Engineer: The target is a HicB family antitoxin from a type II toxin-antitoxin system of Hyphomicrobiales, possibly just one domain: MIAMPHVYALVHEERGSFGISFPDFPGCISGGHTLDEAIRRGAKALNFHVAGMVEGGERLPTLRSLDELRADAEFVESLDGGDLALVKFGIPDRCRG

The starting nanobody, numbered sequentially like the target, is: QVQLQESGGGLVQAGGSLRLSCAASGNSVSNLNMGWYRQAPGKEREFVAGIVDGFASYADSVKGRFTISRDNAKNTVYLQMNSLKPEDTAVYYCAAQLPGELSLYWGQGTQVTVSS

Modelled complex:
Amino acid sequence: MIAMPHVYALVHEERGSFGISFPDFPGCISGGHTLDEAIRRGAKALNFHVAGMVEGGERLPTLRSLDELRADAEFVESLDGGDLALVKFGIPDRCRG
Amino acid sequence: QVQLQESGGGLVQAGGSLRLSCAASGNSVSNLNMGWYRQAPGKEREFVAGIVDGFASYADSVKGRFTISRDNAKNTVYLQMNSLKPEDTAVYYCAAQLPGELSLYWGQGTQVTVSS
Repeated sequence: MIAMPHVYALVHEERGSFGISFPDFPGCISGGHTLDEAIRRGAKALNFHVAGMVEGGERLPTLRSLDELRADAEFVESLDGGDLALVKFGIPDRCRG
Repeated sequence: QVQLQESGGGLVQAGGSLRLSCAASGNSVSNLNMGWYRQAPGKEREFVAGIVDGFASYADSVKGRFTISRDNAKNTVYLQMNSLKPEDTAVYYCAAQLPGELSLYWGQGTQVTVSS
């Protein structure tokens, strides 16, 4: 099934550049010199990460709503001083031989 | 189409180093998003490191010990693995993604075994 779901990302500025991370996809990170670049690169990193999970046989995590994330104390602490972005991504077709 | 061939795996003592290579054909590594995954016996395949749109990233378990790099002239991506631990034992797979495609191309894997 190919879909275009969304997931929340954390964006933070450090030392004149921007980092982006995905609470529901630990280890999926990216960055850029501008906010827009960081989000764009983040979406590409997420697509690569999701494809690796699906094709490697992992189940995708539950994509948490904002309310669910706000109930997670670790997320709330990580959001301090940062911004939220909603990022679209693709899931590759799993119907193969 | 993109074809990937891993090499450089083997047996090494804990604390040692190995460099894995992933030679690509059918496209330039400069046009690809590329990375390394690994699968230990009885475990799911997991992300190790990637270069995506020029940005290198690492799983927390390997940060500071592993470095991903690419050599455009040799059309090859490397994974330098230092301070190896027995828990790094796995089959390591190279993966590549063409821009605009969602699916990945995979190599056949190279075994890394770290003895205590």

Analyst: All structures and binding outcomes here are computed, and none has experimental support.

Engineer: The first trial changes the binder's N to Y at position 33 in CDR1 and Y to L at position 58 in CDR2. N33 rests on the target's F48, while Y58 grazes its G27. What's the binding verdict?

Analyst: Favorable: stronger predicted binding, so this becomes the reference. Y33 lies against the target's K44 as well as F48, and L58 makes no lasting contact. The ring may cover more of that helix, but either mutation could be responsible.

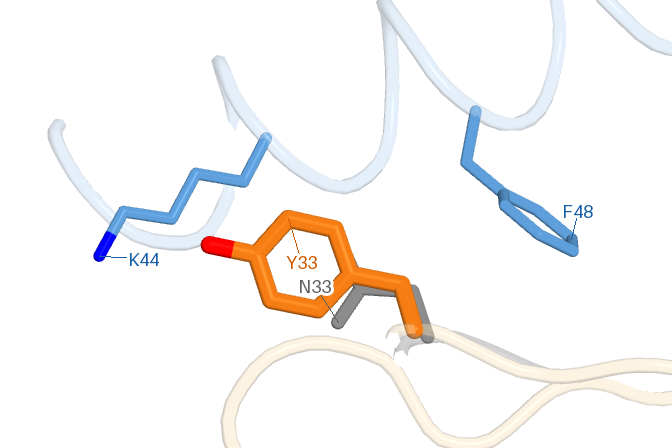
N to Y at position 33 beside the target's K44 and F48, with the old side chain gray, the new one orange and target residues blue. Dashes in these pictures mark polar contacts in a single prediction; the text goes by what most predictions agree on, which may be fewer bonds.

Engineer: Next come Y back to N at position 33, which sits on the target's K44 and F48, and L to R at position 102 in CDR3, which sits on its G90 and P92. Do they strengthen the binder's hold?

Analyst: No, predicted binding gets far weaker. N33 keeps only F48, and R102 merely brushes the target's A51, E55 and P92. The binder's D53 also loses a backbone hydrogen bond to the target's R41. Poorer packing at either mutated position could contribute.

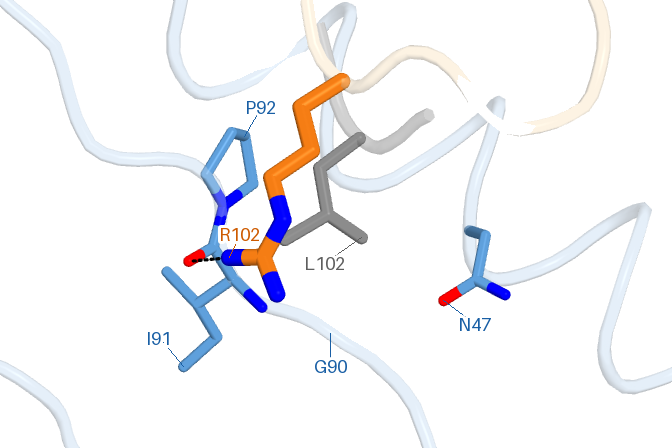
L to R at position 102, with the target's N47, G90, I91 and P92.

Engineer: Say we engineer D to Y at position 53 in CDR2, where aspartate forms salt bridges with the target's R41 and K44. Gain, loss, or no real change?

Analyst: A predicted loss. Tyrosine still leans on both residues, but the salt bridges and the backbone hydrogen bond to R41 disappear. New hydrogen bonds elsewhere don't compensate, which suggests this positive patch prefers a negative partner.

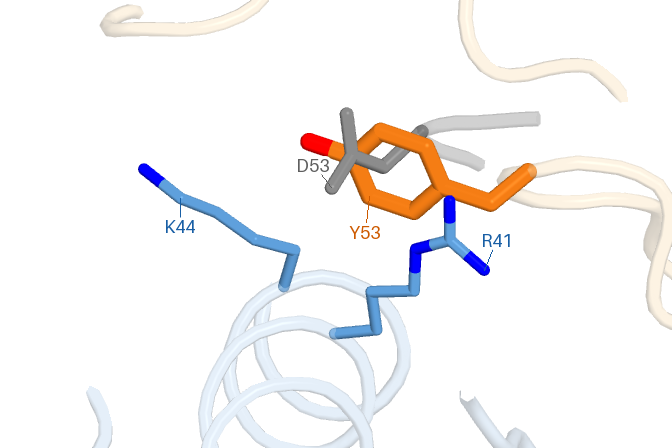
D to Y at position 53, with the target's R41 and K44.

Engineer: What's the verdict on Y to H at position 33 with D to N at position 53? Y33 covers the target's K44 and F48, and D53 pairs with its R41 and K44.

Analyst: Unfavorable: far weaker predicted binding. Histidine keeps tyrosine's partners, while asparagine touches only R41 and forms no salt bridge. Asparagine is nearly aspartate's shape, so the missing charge is the likely problem, though histidine may share the blame.

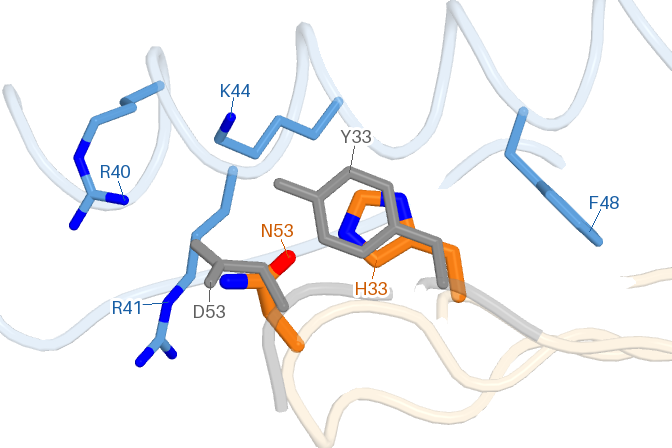
D to N at position 53 and Y to H at position 33, with the target's R40, R41, K44 and F48.

Engineer: L102 nestles against the target's G90 and P92. Does L to Y at position 102 tighten the grip?

Analyst: No, modelled binding weakens. Tyrosine touches the target's I2 and G90 but leaves P92. Leucine's branched, nonpolar side chain may fit this loop better than a flat ring does.

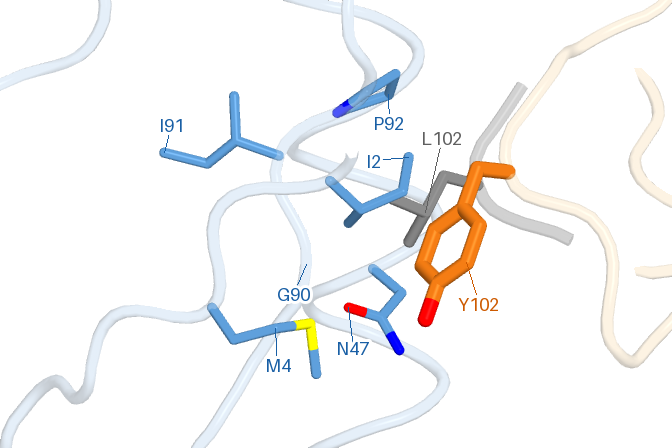
L to Y at position 102, with the target's I2, M4, N47, G90, I91 and P92.

Engineer: Suppose we combine Y to R at position 33, V to L at position 52, L to V at position 102 and L to A at position 104. On the target, Y33 touches K44 and F48; V52 touches K44, A45 and F48; and L102 touches G90 and P92. L104 meets F48, A51 and E55. Gain, loss, or neither?

Analyst: A large predicted loss, with no reliable placement of the binder and so no new contacts to read. Shrinking both CDR3 leucines could strip away nonpolar packing, and arginine near the target's K44 could be repelled, but the effects can't be separated.

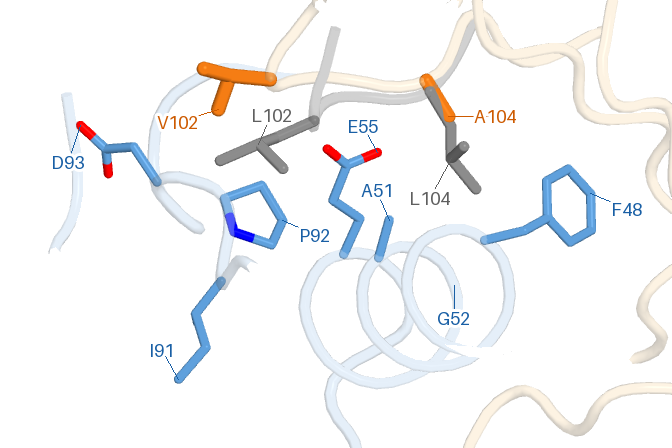
L to V at position 102 and L to A at position 104, overlaid on the reference pose near the target's F48, A51, E55 and P92.

Engineer: What's the verdict on L back to Y at position 58 plus L to V at position 102? L58 has no stable partner, and L102 contacts the target's G90 and P92.

Analyst: Unfavorable: weaker predicted binding. Y58 skims the target's G27, V102 keeps P92 but loses G90, and the binder's D53 drops its backbone hydrogen bond to R41. Valine may be too short, although restoring tyrosine could also cost something.

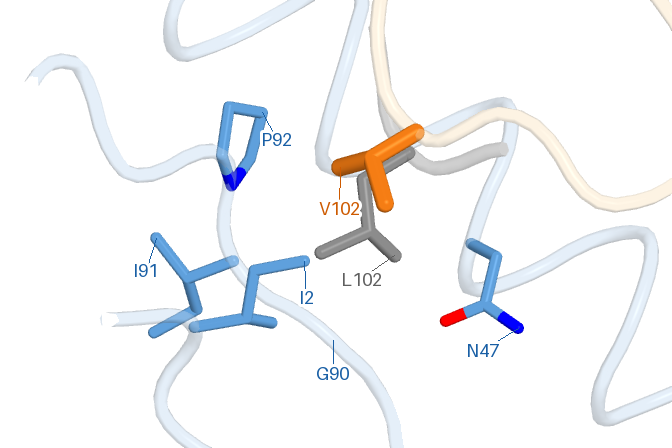
L to V at position 102, with the target's I2, N47, G90, I91 and P92.

Engineer: Does L to W at position 102, again replacing the leucine on the target's G90 and P92, strengthen the hold?

Analyst: No, it is predicted to weaken. Tryptophan spreads across the target's V50, A51, V54, E55, I91 and P92 and hydrogen bonds to the backbone of G90. Those contacts don't explain the loss, and touching more surface need not mean fitting better.

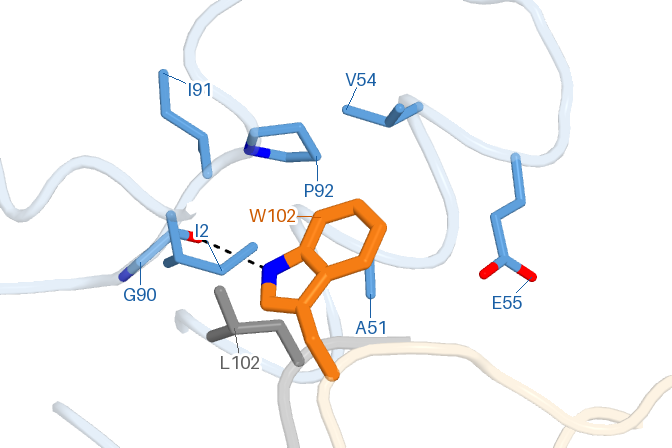
L to W at position 102, with the target's I2, A51, V54, E55, G90, I91 and P92.

Engineer: Say we introduce A to Y at position 56 in CDR2, where alanine makes no consistent target contact. Gain, loss, or no real change?

Analyst: A predicted gain, and the reference now carries Y56 along with Y33 and L58. Tyrosine finds no consistent partner either, so contacts offer no explanation. It might influence the shape of CDR2.

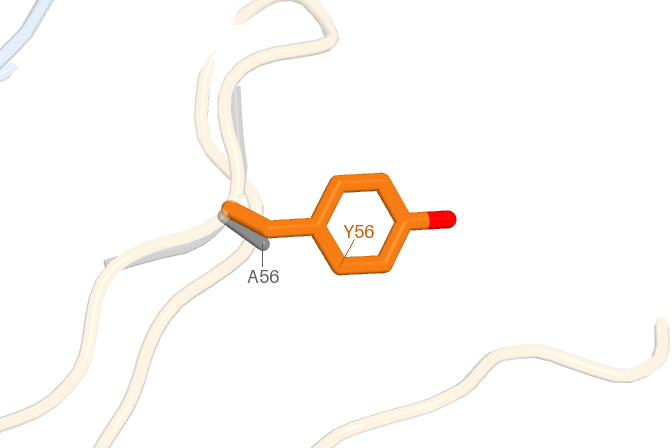
A to Y at position 56, with no target residue close enough to draw.

Engineer: Now take G to D at position 35, V to T at position 52, A to V at position 96 and L to D at position 104. G35 grazes the target's F48, V52 rests on K44 and F48, and A96 has no steady partner. L104 lies on F48 and A51, with its backbone bonded to E55. What's the verdict?

Analyst: Unfavorable: far weaker predicted binding, and no trustworthy pose. Burying charges near the target's F48 is probably costly, and its E55 could repel D104, but no single mutation can be blamed.

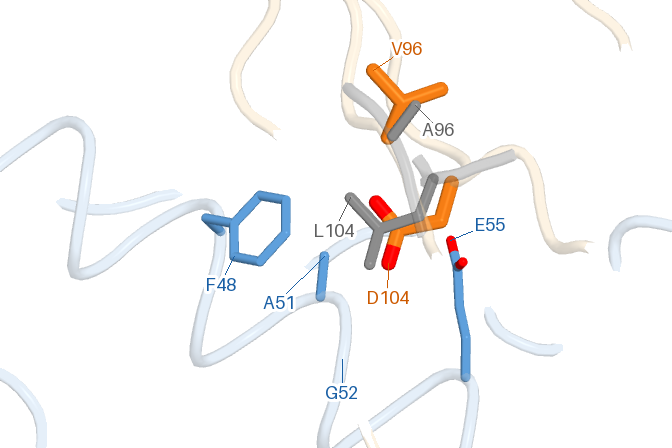
L to D at position 104 and A to V at position 96, overlaid on the reference pose near the target's F48, A51, G52 and E55.

Engineer: Another trial has Y to P at position 33, G to E at position 54, S to G at position 57 and E to S at position 101. Y33 covers the target's K44 and F48, G54 brushes R41, S57 rests on I29, and E101 has no regular contact. Do these strengthen the hold?

Analyst: Yes, predicted binding strengthens, and all four enter the reference. P33 keeps F48, E54 hydrogen bonds to the target's H33, G57 skims G27 and I29, and S101 stays free. In the binder's framework, Y37 trades its F48 contacts for hydrogen bonds to the backbone of the target's H49 and M53, while F47 reaches G27. The binder may seat better overall, so the credit stays with the group.

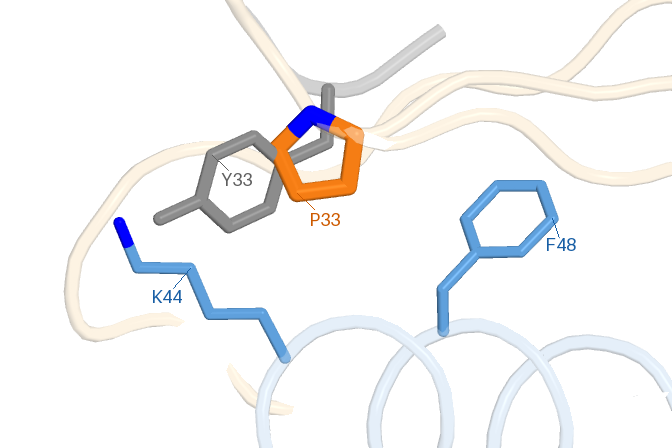
Y to P at position 33, with the target's K44 and F48.

Engineer: Say we pair Y to P at position 56 with L to R at position 102. Y56 now just reaches the target's I29, and L102 remains on G90 and P92. Gain, loss, or neither?

Analyst: A predicted loss. P56 still brushes I29, and R102 lies along the target's G90, I91 and P92, so lost contact isn't the explanation. Proline may constrain CDR2 awkwardly, or a charge may suit that nonpolar target loop poorly.

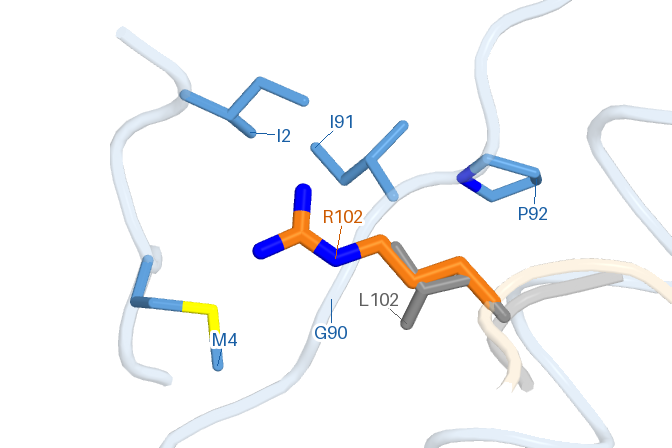
L to R at position 102, with the target's I2, M4, G90, I91 and P92.

Engineer: What's the verdict on L to S at position 104? This CDR3 leucine sits against the target's F48 and A51, and its backbone hydrogen bonds to E55.

Analyst: Unfavorable: weaker predicted binding. Serine keeps the backbone bond and adds its own hydrogen bond to E55, but gives up F48 and A51. Covering that hydrophobic patch seems worth more than the extra polar contact.

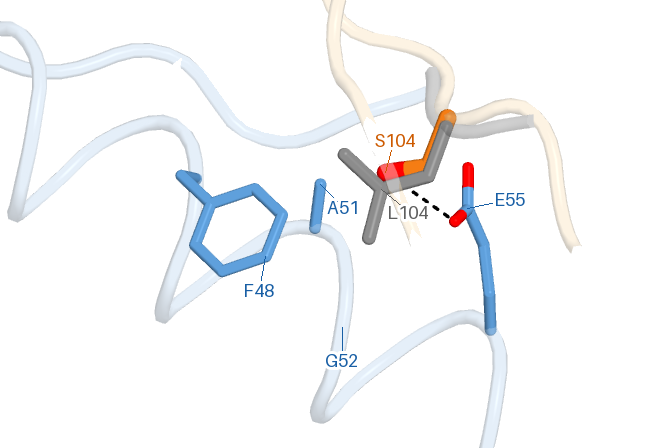
L to S at position 104, with the target's F48, A51, G52 and E55.

Engineer: A95, at the base of CDR3, tucks against the target's F48. Does A to R at position 95 strengthen the hold?

Analyst: No, predicted binding gets far weaker, and the binder has no dependable pose. A long, charged side chain probably can't fit where alanine's methyl group meets the ring.

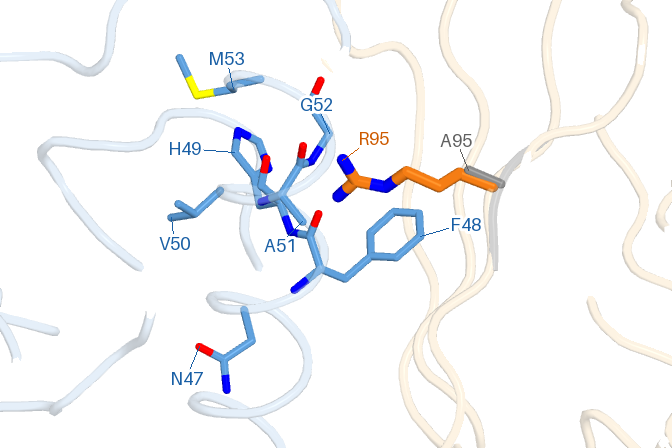
A to R at position 95, overlaid on the reference pose beside the target's N47 through M53.

Engineer: Say we make E to H at position 54, where glutamate hydrogen bonds to the target's H33. Gain, loss, or no real change?

Analyst: No real change is predicted, and the reference keeps glutamate. Histidine has no persistent target contact, so that hydrogen bond appears dispensable and is unlikely to account for the earlier group's gain.

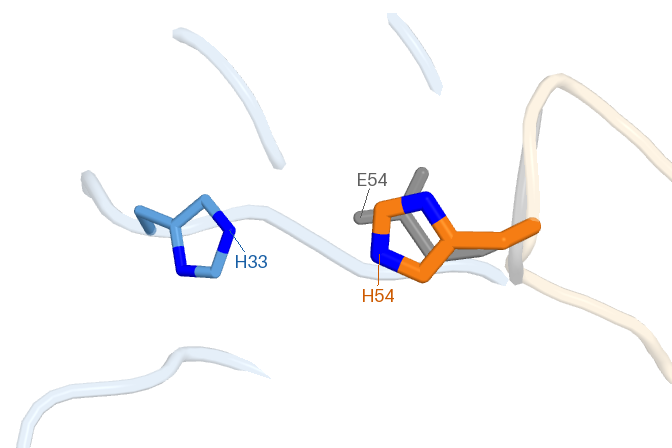
E to H at position 54, with the target's H33.

Engineer: Consider M to I at position 34, F to L at position 55, L to F at position 58 and A to I at position 95. M34 grazes the target's F48, and A95 rests on it. F55 spans the target's S30, G31, G32 and R41, while L58 skims G27. What's the verdict?

Analyst: Unfavorable: far weaker predicted binding. The pose shifts, pulling the binder's F47 off the target's G27 and H49. I34 still grazes F48 and I95 lies against it, but L55 keeps only S30 and F58 has no steady contact. Losing a flat ring over the glycine-rich strand may hurt, as may crowding at position 95, though neither is isolated.

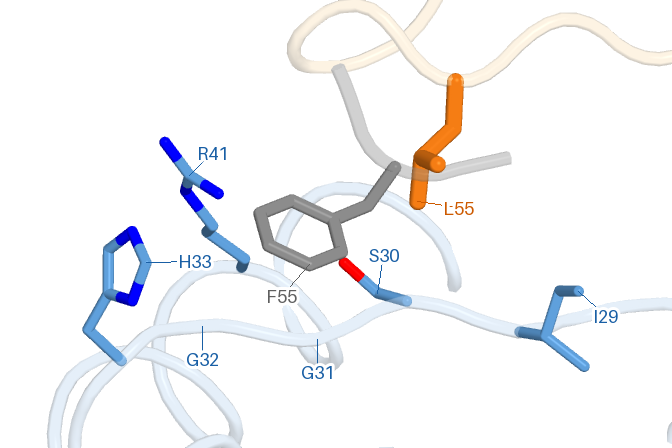
F to L at position 55, with the target's I29 through H33 and R41.

Engineer: G57 in CDR2 lightly touches the target's G27 and I29. Does G to D at position 57 strengthen the hold?

Analyst: No, predicted binding weakens. Aspartate rests on the target's I29 and hydrogen bonds to its backbone and to H49. However, the binder's Y37 loses its bond to the target's M53, and its F47 leaves G27. The added side chain may disturb how the framework sits.

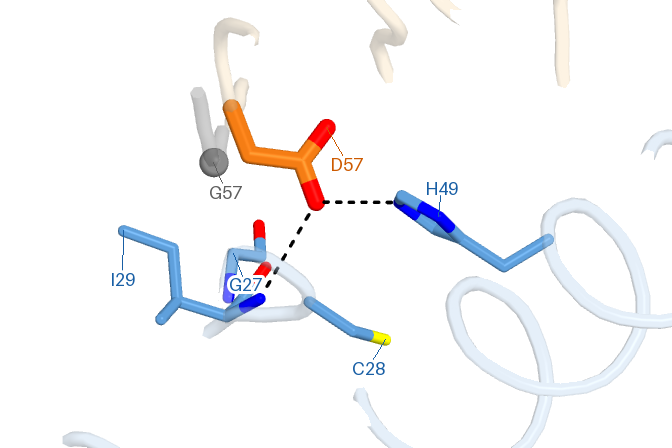
G to D at position 57, with the target's G27, C28, I29 and H49.

Engineer: Which design comes out best overall?

Analyst: The reference carrying P33, E54, Y56, G57, L58 and S101. It has a confidently modelled interface and is predicted to bind far better than the start: QVQLQESGGGLVQAGGSLRLSCAASGNSVSNLPMGWYRQAPGKEREFVAGIVDEFYGLADSVKGRFTISRDNAKNTVYLQMNSLKPEDTAVYYCAAQLPGSLSLYWGQGTQVTVSS

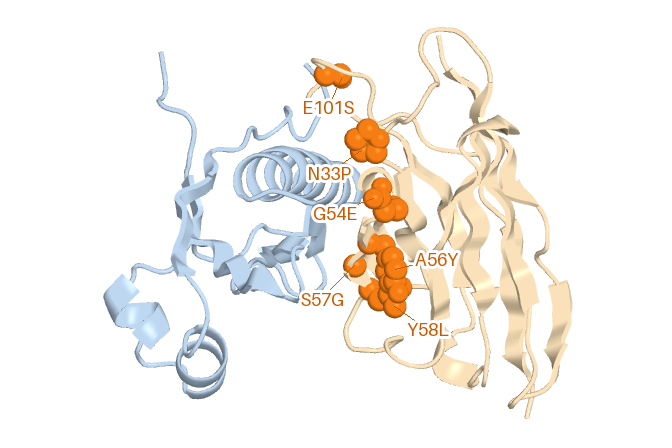
The whole final complex, with the target pale blue, the binder pale orange and side chains that differ from the start as orange spheres.

Engineer: What does this target want from a binder?

Analyst: The predictions favor close, largely nonpolar packing around the target's F48, supplied by the binder's P33, small A95, Q97 and hydrophobic L104. Framework residues Y37, F47 and W106 hold the same helix. Around that center, they favor a negative charge at position 53 facing the target's R41, leucine at 102 against its G90 and P92, and, less certainly, phenylalanine at 55 over its S30 to G32. Glycine fares better than aspartate at 57, tyrosine beats alanine at 56 for unclear reasons, and 54 accepts glutamate or histidine.

They argue against a bulky charge at 95, a small polar residue at 104, neutralizing 53 or putting a large ring at 102. Extra hydrogen bonds are not expected to help when they cost existing packing or salt bridges.